The target is an HPt domain-containing protein from Penicillium, and the sequence shown may be just one domain of it. The binding site lies on its helices, where nonpolar side chains mingle with polar and charged ones.

Target sequence: MEKNELNIKLKGVLDMTVFSQLLEMDEEEDRKSSSTALYGFIERGQEKVDYMEIALSKRDFVSLIFKSESLQQCAAALGFRKFHESCENIERVGAMMSIHGEVAEAIEMFRLTLIKEEIGNLNDSLLSARTAINSFYKDSS

The binder is a 113-residue nanobody, numbered sequentially along its chain rather than by an antibody scheme.

Starting design: QVQLQESGGGLVQPGGSLRLSCAASGTIAWLFTLGWYRQAPGKERELVASIDWRKKTRYAESVEGRFTISRDNVKNTLYLQMNSLKPEDTAMYYCRDLLTFSWGQGTQVTVSS

Folding the sequences together gives this model.
Amino acid sequence: MEKNELNIKLKGVLDMTVFSQLLEMDEEEDRKSSSTALYGFIERGQEKVDYMEIALSKRDFVSLIFKSESLQQCAAALGFRKFHESCENIERVGAMMSIHGEVAEAIEMFRLTLIKEEIGNLNDSLLSARTAINSFYKDSS
Amino acid sequence: QVQLQESGGGLVQPGGSLRLSCAASGTIAWLFTLGWYRQAPGKERELVASIDWRKKTRYAESVEGRFTISRDNVKNTLYLQMNSLKPEDTAMYYCRDLLTFSWGQGTQVTVSS
Repeated sequence: MEKNELNIKLKGVLDMTVFSQLLEMDEEEDRKSSSTALYGFIERGQEKVDYMEIALSKRDFVSLIFKSESLQQCAAALGFRKFHESCENIERVGAMMSIHGEVAEAIEMFRLTLIKEEIGNLNDSLLSARTAINSFYKDSS
Repeated sequence: QVQLQESGGGLVQPGGSLRLSCAASGTIAWLFTLGWYRQAPGKERELVASIDWRKKTRYAESVEGRFTISRDNVKNTLYLQMNSLKPEDTAMYYCRDLLTFSWGQGTQVTVSS
């Protein structure tokens, strides 16, 4: 992948200011500190997104919001902007689902659809991030 | 994996102070976002404070201005300074890498006359 193409892909998934600061943490030439942090987020984030899908299927919005809030903070810390945005949307819509009272079934189903779409966006963000980050660290090794 | 061990809890009177410590060992995962959570009897666990690898902090509204989270990267230790303690702060306190799925044993904080 050419350098300009890689930069465009990285900017599409990461805040480049945060990414540059993270690279500055690498005290060794192999960039183990930065790569471990980013891959750790992708792997653990995928596990939590999978649990969020299960929580949604059970209408367990307390668990869903709890995991989303945790991931949101990690995404912000590592510069995963789109992931962070999707977490915020899930939390906002999820909060609307927490209380009764008699909301029309069509509105409830629409909100569930919105949450499902945002979880899809989380998965898309992780895939795009892994692809771009794989290319970056492959060239660095 | 990161291993976390909490300490520093105890019994304290309202208005008192405690400092919680969390010794971290293991690999880099502890470096990017760490937090203190608490669970009061009959309630869900909630985030109290978090600090990221850039030392940017976030606090729950109920503790802002009273609690201070900090980290010492040389000692691999996370701290929570708790001042002006209230009975409502009584809970089991846990430190955690915000991505980890497991909870440790925690340290009990009891604020009572």

All structures and binding effects here are computed predictions, with no laboratory measurement behind them. Each mutant is built on, and compared with, the working design, meaning the best one so far.

The first mutant swaps W to I at position 53, in CDR2, and predicted affinity decreases sharply. The tryptophan lies against the target's Q21, L22 and M25 and hydrogen-bonds to the backbone of A77, whereas the mutant cannot be placed reliably. Isoleucine is also hydrophobic, but probably lacks the necessary reach, and its side chain cannot donate a hydrogen bond.

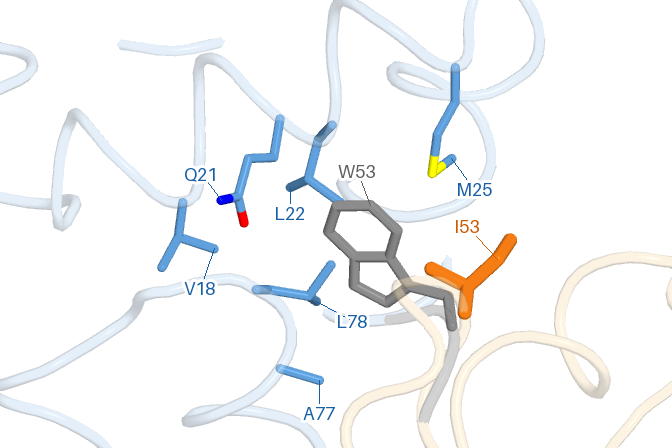
W to I at position 53 near the target's L22, M25 and A77, with the old side chain gray, the new one orange and target residues blue. Each close-up shows one of several predicted models, with close polar atoms joined by dashes; only those that persist from model to model count as bonds in the text.

With L to T at position 98, in CDR3, the modelled interface deteriorates badly. The leucine rests against the target's Q73, and its backbone hydrogen-bonds to K48. No dependable binding position emerges with threonine, which may be too small and polar here.

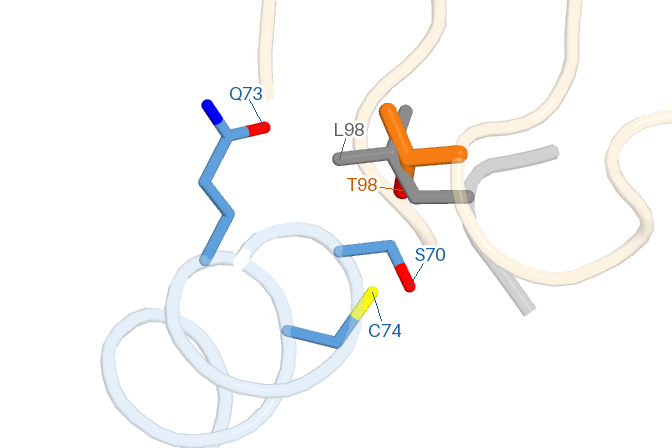
L to T at position 98, beside the target's S70, Q73 and C74.

Swapping S to E at position 50, in CDR2, brings a large decrease in predicted affinity. Serine hydrogen-bonds to the target's Q73, while the glutamate version has no convincing fit. A longer, charged side chain plausibly crowds a spot suited to a small hydroxyl.

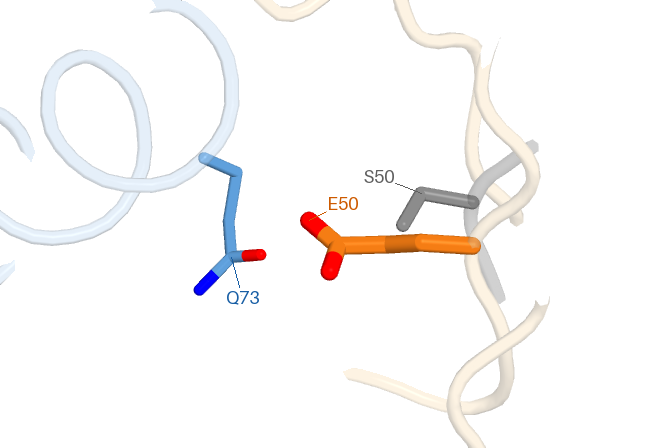
S to E at position 50, beside the target's Q73.

Next is F to H at position 101, in CDR3, and the modelled interface deteriorates greatly. Phenylalanine leans on the target's E47, K48 and Y51, and with histidine the nanobody's placement becomes uncertain. Histidine is smaller and more polar, but the contacts do not establish why that matters.

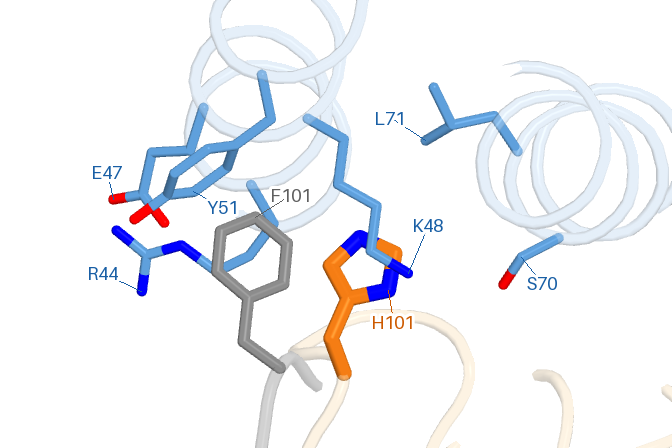
F to H at position 101, overlaid on the earlier pose near the target's E47, K48 and Y51.

One mutant combines I to E at position 28 in CDR1, W to N at 53 and L to W at 98. Predicted affinity decreases steeply. The original residues meet the target at T36, around L22 and at Q73, respectively, and no trustworthy complex replaces those contacts. Losing the ring at 53 is a suspect, but so are the added charge and bulk.

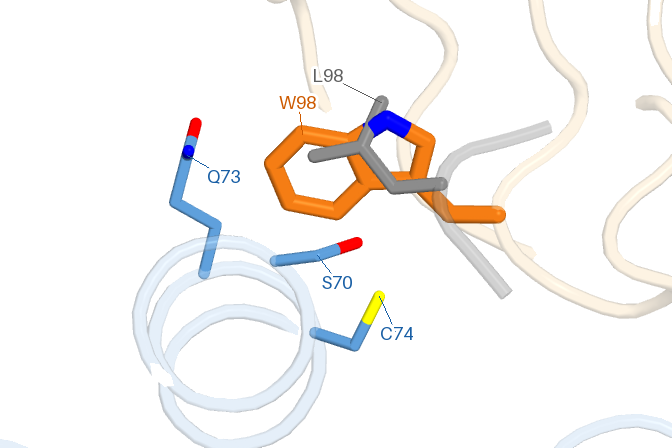
L to W at position 98, overlaid on the earlier pose near the target's S70, Q73 and C74.

T to K at position 33 in CDR1, together with R to K at 54 and R to N at 58 in CDR2, makes the modelled interface deteriorate severely. The binder's T33 and R54 only graze the target, near C74 and V18 respectively, while R58 lies against Q73. The mutant finds no clear seat, perhaps because lysine is too long for position 33, though the swaps cannot be separated.

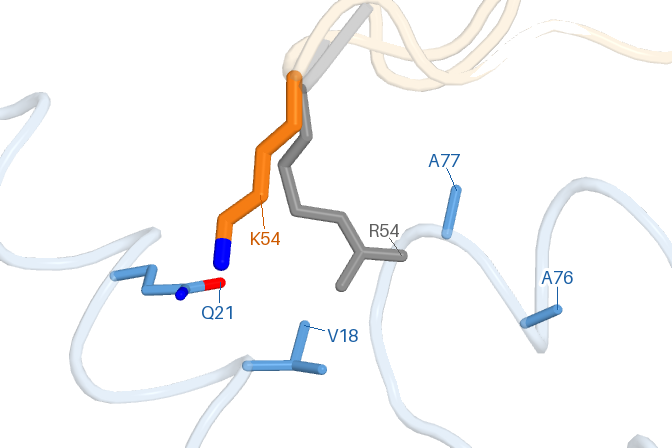
R to K at position 54, overlaid on the earlier pose near the target's V18, Q21 and A77.

Another mutant carries T to S at position 33, S to P at 50 and T to V at 100 in CDR3. Predicted affinity decreases by a wide margin. Both threonines make only light contact, T100 with the target's K48, and the new arrangement is unresolved. Proline removes the hydroxyl that bonds to the target's Q73 and constrains the backbone, making it one possible cause.

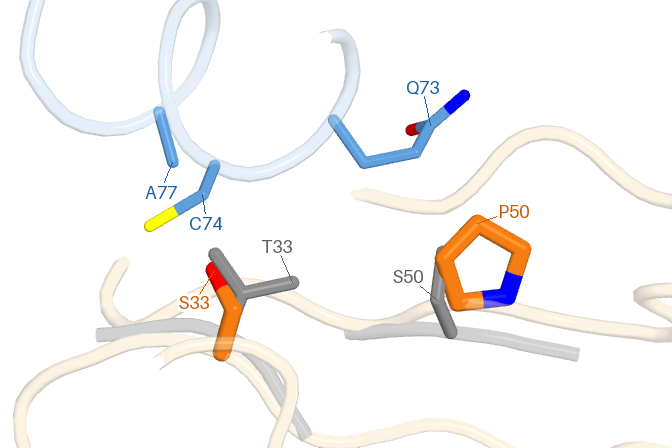
T to S at position 33 and S to P at 50, near the target's Q73, C74 and A77.

When L goes to F at position 99, in CDR3, the modelled interface deteriorates markedly. Leucine nestles among the target's F41, R44 and C74, but the phenylalanine mutant has no reliable placement. Both are hydrophobic, which suggests that the rigid ring is the wrong size or shape.

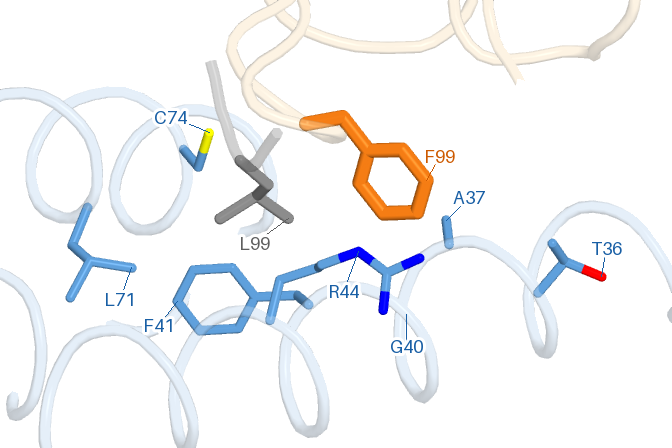
L to F at position 99, among the target's F41, R44 and C74.

Changing I to L at position 28 and F to L at 32, both in CDR1, along with W to R at 53, greatly decreases predicted affinity. The binder's I28 touches the target's T36, and F32 brushes A37 and L78. The mutant's contacts cannot be read with confidence. Putting a charge beside the target's L22 and M25 looks the most disruptive change, though it is not tested alone.

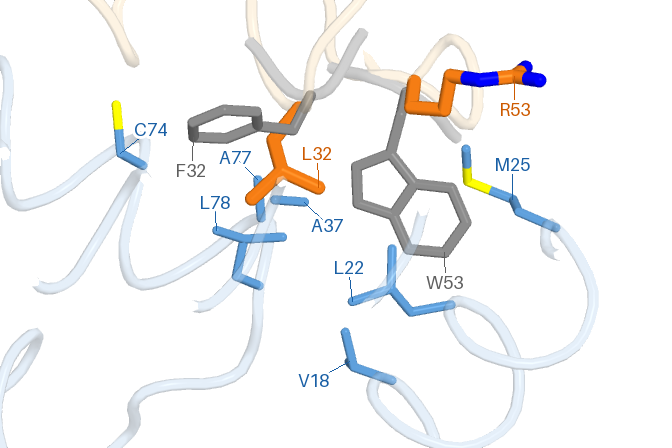
W to R at position 53 and F to L at 32, overlaid on the earlier pose near the target's L22, M25 and L78.

With F to E at position 32, T to D at 100 and F to N at 101, the modelled interface deteriorates heavily. The old residues lie near the target's L78 and K48, and the new ones yield no credible complex. Glutamate may be uncomfortable beside the nonpolar L78, but any of the swaps could contribute.

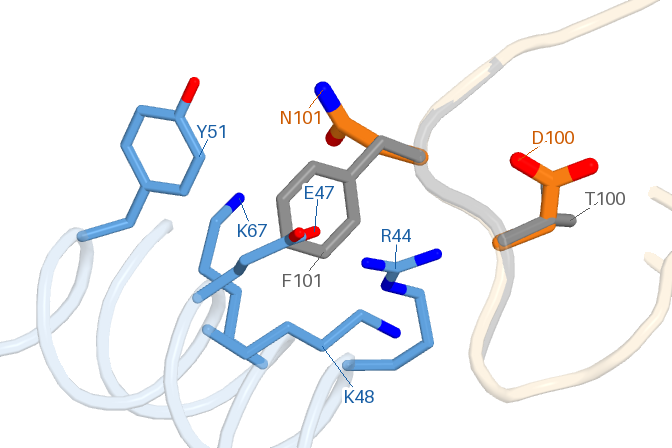
F to N at position 101 and T to D at 100, overlaid on the earlier pose near the target's E47, K48 and Y51.

D to L at position 52, in CDR2, sends predicted affinity far down. Aspartate sits against the target's A77, and with leucine the binding position is lost. A nonpolar partner for alanine sounds reasonable, so the contact alone does not explain this. Aspartate may help shape the loop.

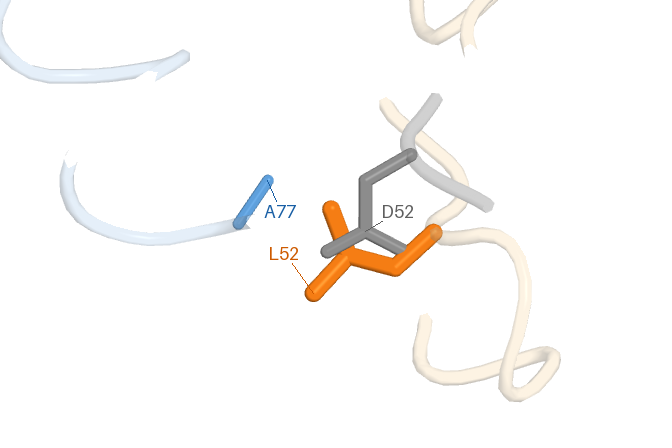
D to L at position 52, beside the target's A77.

Swapping T to V at position 33 improves the modelled interface. Where threonine skims the target's Q73, C74 and A77, valine settles against Q73 and C74. It trades a hydroxyl for a methyl at almost the same size, which probably suits the nonpolar cysteine. The binder's F32 also gains contact with the target's L22, and its framework L47 with Q73. This becomes the working design.

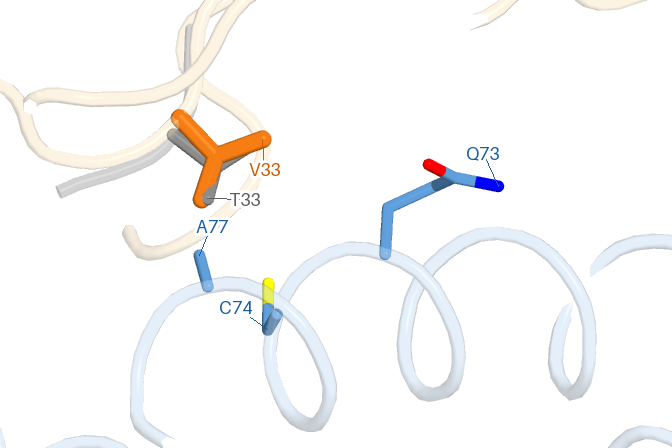
T to V at position 33, near the target's Q73, C74 and A77.

R to V at position 54 decreases predicted affinity substantially. Arginine lightly touches the target's V18, Q21, A76 and A77, while valine keeps no lasting contact. Elsewhere, the binder's R96 and F101 gain contacts with the target's F66 and K67, but E44 and L47 lose theirs with V62 and Q73. The long side chain may help orient the whole nanobody.

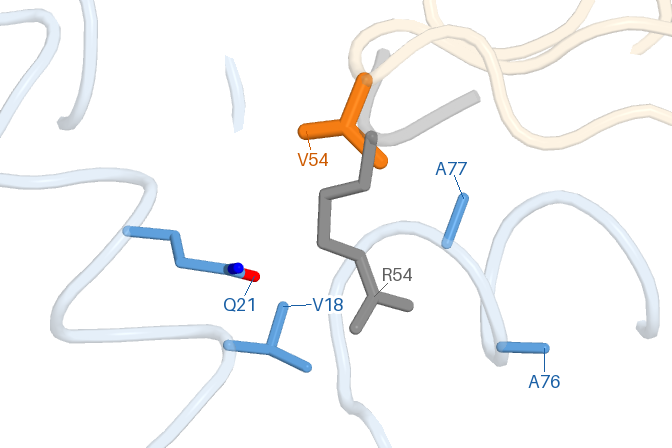
R to V at position 54, near the target's V18, Q21 and A77.

With L to I at position 98, predicted affinity increases. Contact shifts from the target's Q73 to S70 and C74. The binder's W53 also closes onto the target's A77 and R96 onto F66, although L47 leaves Q73. Isoleucine branches like threonine but keeps leucine's nonpolar bulk, so that bulk is likely what counts. The working design now carries V33 and I98.

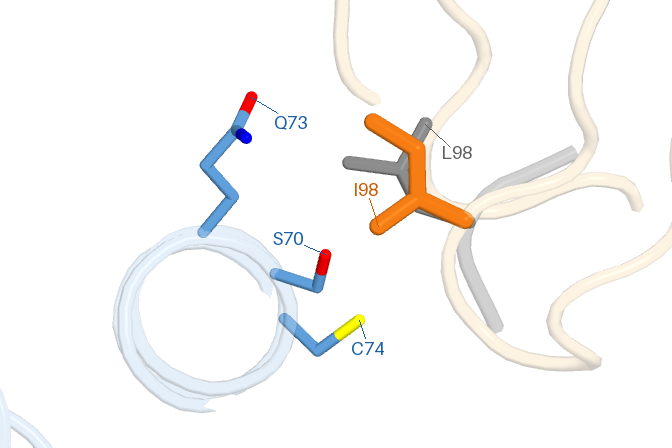
L to I at position 98, beside the target's S70, Q73 and C74.

Tyrosine then goes in at several places: F to Y at position 32, S to Y at 50 and R to Y at 58. The modelled interface deteriorates drastically. In the working design, F32 sits among the target's L22, M25, A37 and L78, S50 bonds to Q73, and R58 grazes Q72 and Q73. The mutant has no dependable fit, possibly from crowding at 50 or a buried hydroxyl at 32.

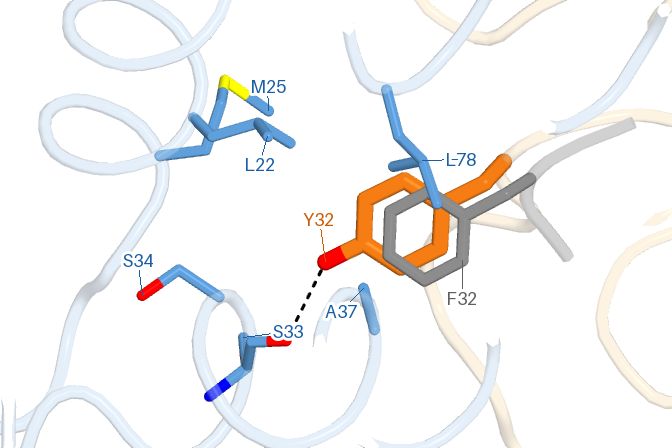
F to Y at position 32, among the target's L22, M25, A37 and L78.

On its own, F to S at position 32 decreases predicted affinity. Serine makes no persistent contact with the nonpolar patch that phenylalanine covers, presumably being too short and polar. The binder's L31 picks up the target's A37, but W53 and R54 lose close contact with A77 and V18.

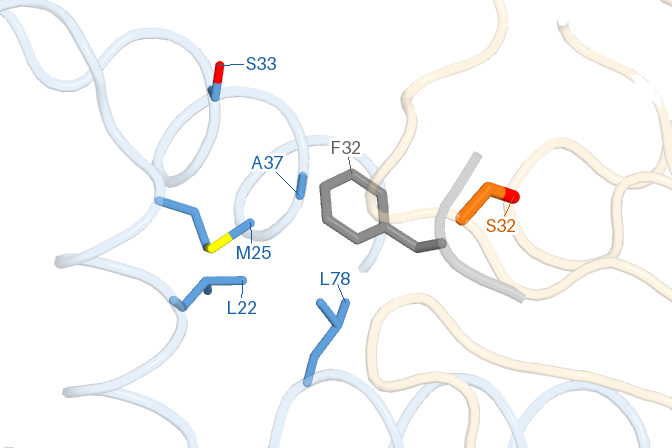
F to S at position 32, near the target's L22, M25, A37 and L78.

Combining F to L at position 32, I back to L at 98 and F to N at 101 improves the modelled interface. Of the target's nonpolar patch, L32 keeps L78, while the binder's W30 takes over L22 and A37, perhaps using room the ring has vacated. L98 meets the target's S70 and Q73 in place of S70 and C74, and its backbone bonds to K48. N101 only brushes the target's K67, where phenylalanine lay against K48, S70 and L71.

Elsewhere, the binder's L99 gains contact with the target's R44, while R54 and R96 lose hydrogen bonds to the A76 backbone and S70. No single swap can take the credit, but L32 and N101, both seen in poorer mutants, are evidently acceptable in this setting. The combination is kept.

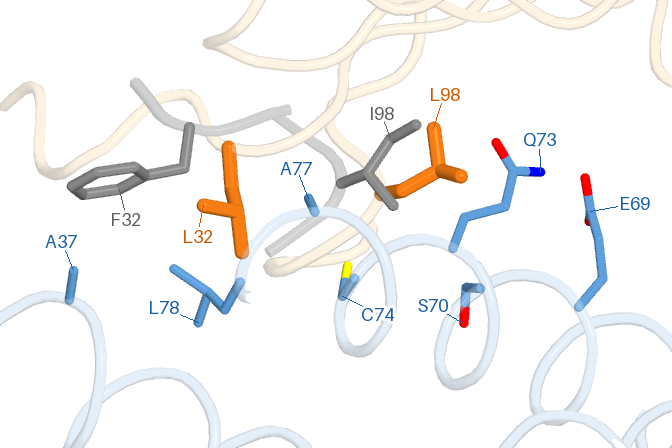
F to L at position 32 and I to L at 98, near the target's S70, Q73 and L78.

That mutant is the best overall. It differs from the start by V33, L32 and N101, and its modelled interface is confidently placed and greatly improved.

Final design: QVQLQESGGGLVQPGGSLRLSCAASGTIAWLLVLGWYRQAPGKERELVASIDWRKKTRYAESVEGRFTISRDNVKNTLYLQMNSLKPEDTAMYYCRDLLTNSWGQGTQVTVSS

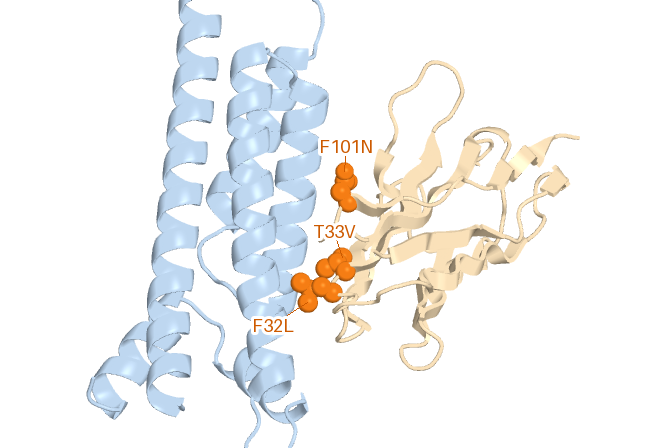
The whole final complex, with the target pale blue, the binder pale orange and side chains that differ from the start as orange spheres.

The predictions favor a binder that covers the target's L22, M25, A37 and L78 with hydrophobic side chains: tryptophan at 30 and 53, and leucine or phenylalanine at 32. Around the target's Q73 and C74, they favor valine at 33, leucine or isoleucine at 98 and leucine at 99, with the backbones of L98 and L99 bonding to K48.

On the polar side, the models favor keeping the binder's S50 for the target's Q73, D52 beside A77, and R54 reaching V18 and Q21. The binder's R96 forms a salt bridge with the target's E69, despite lying near the like-charged K48, and joins the framework's Y37, R45 and W103 against F66. Position 101 need not be aromatic in the final setting, although histidine fares badly in the starting one. The swaps to avoid are those that shrink 53 or 54, put a small polar residue at 32 or 98, add bulk at 50 or 99, or replace the aspartate at 52 with leucine.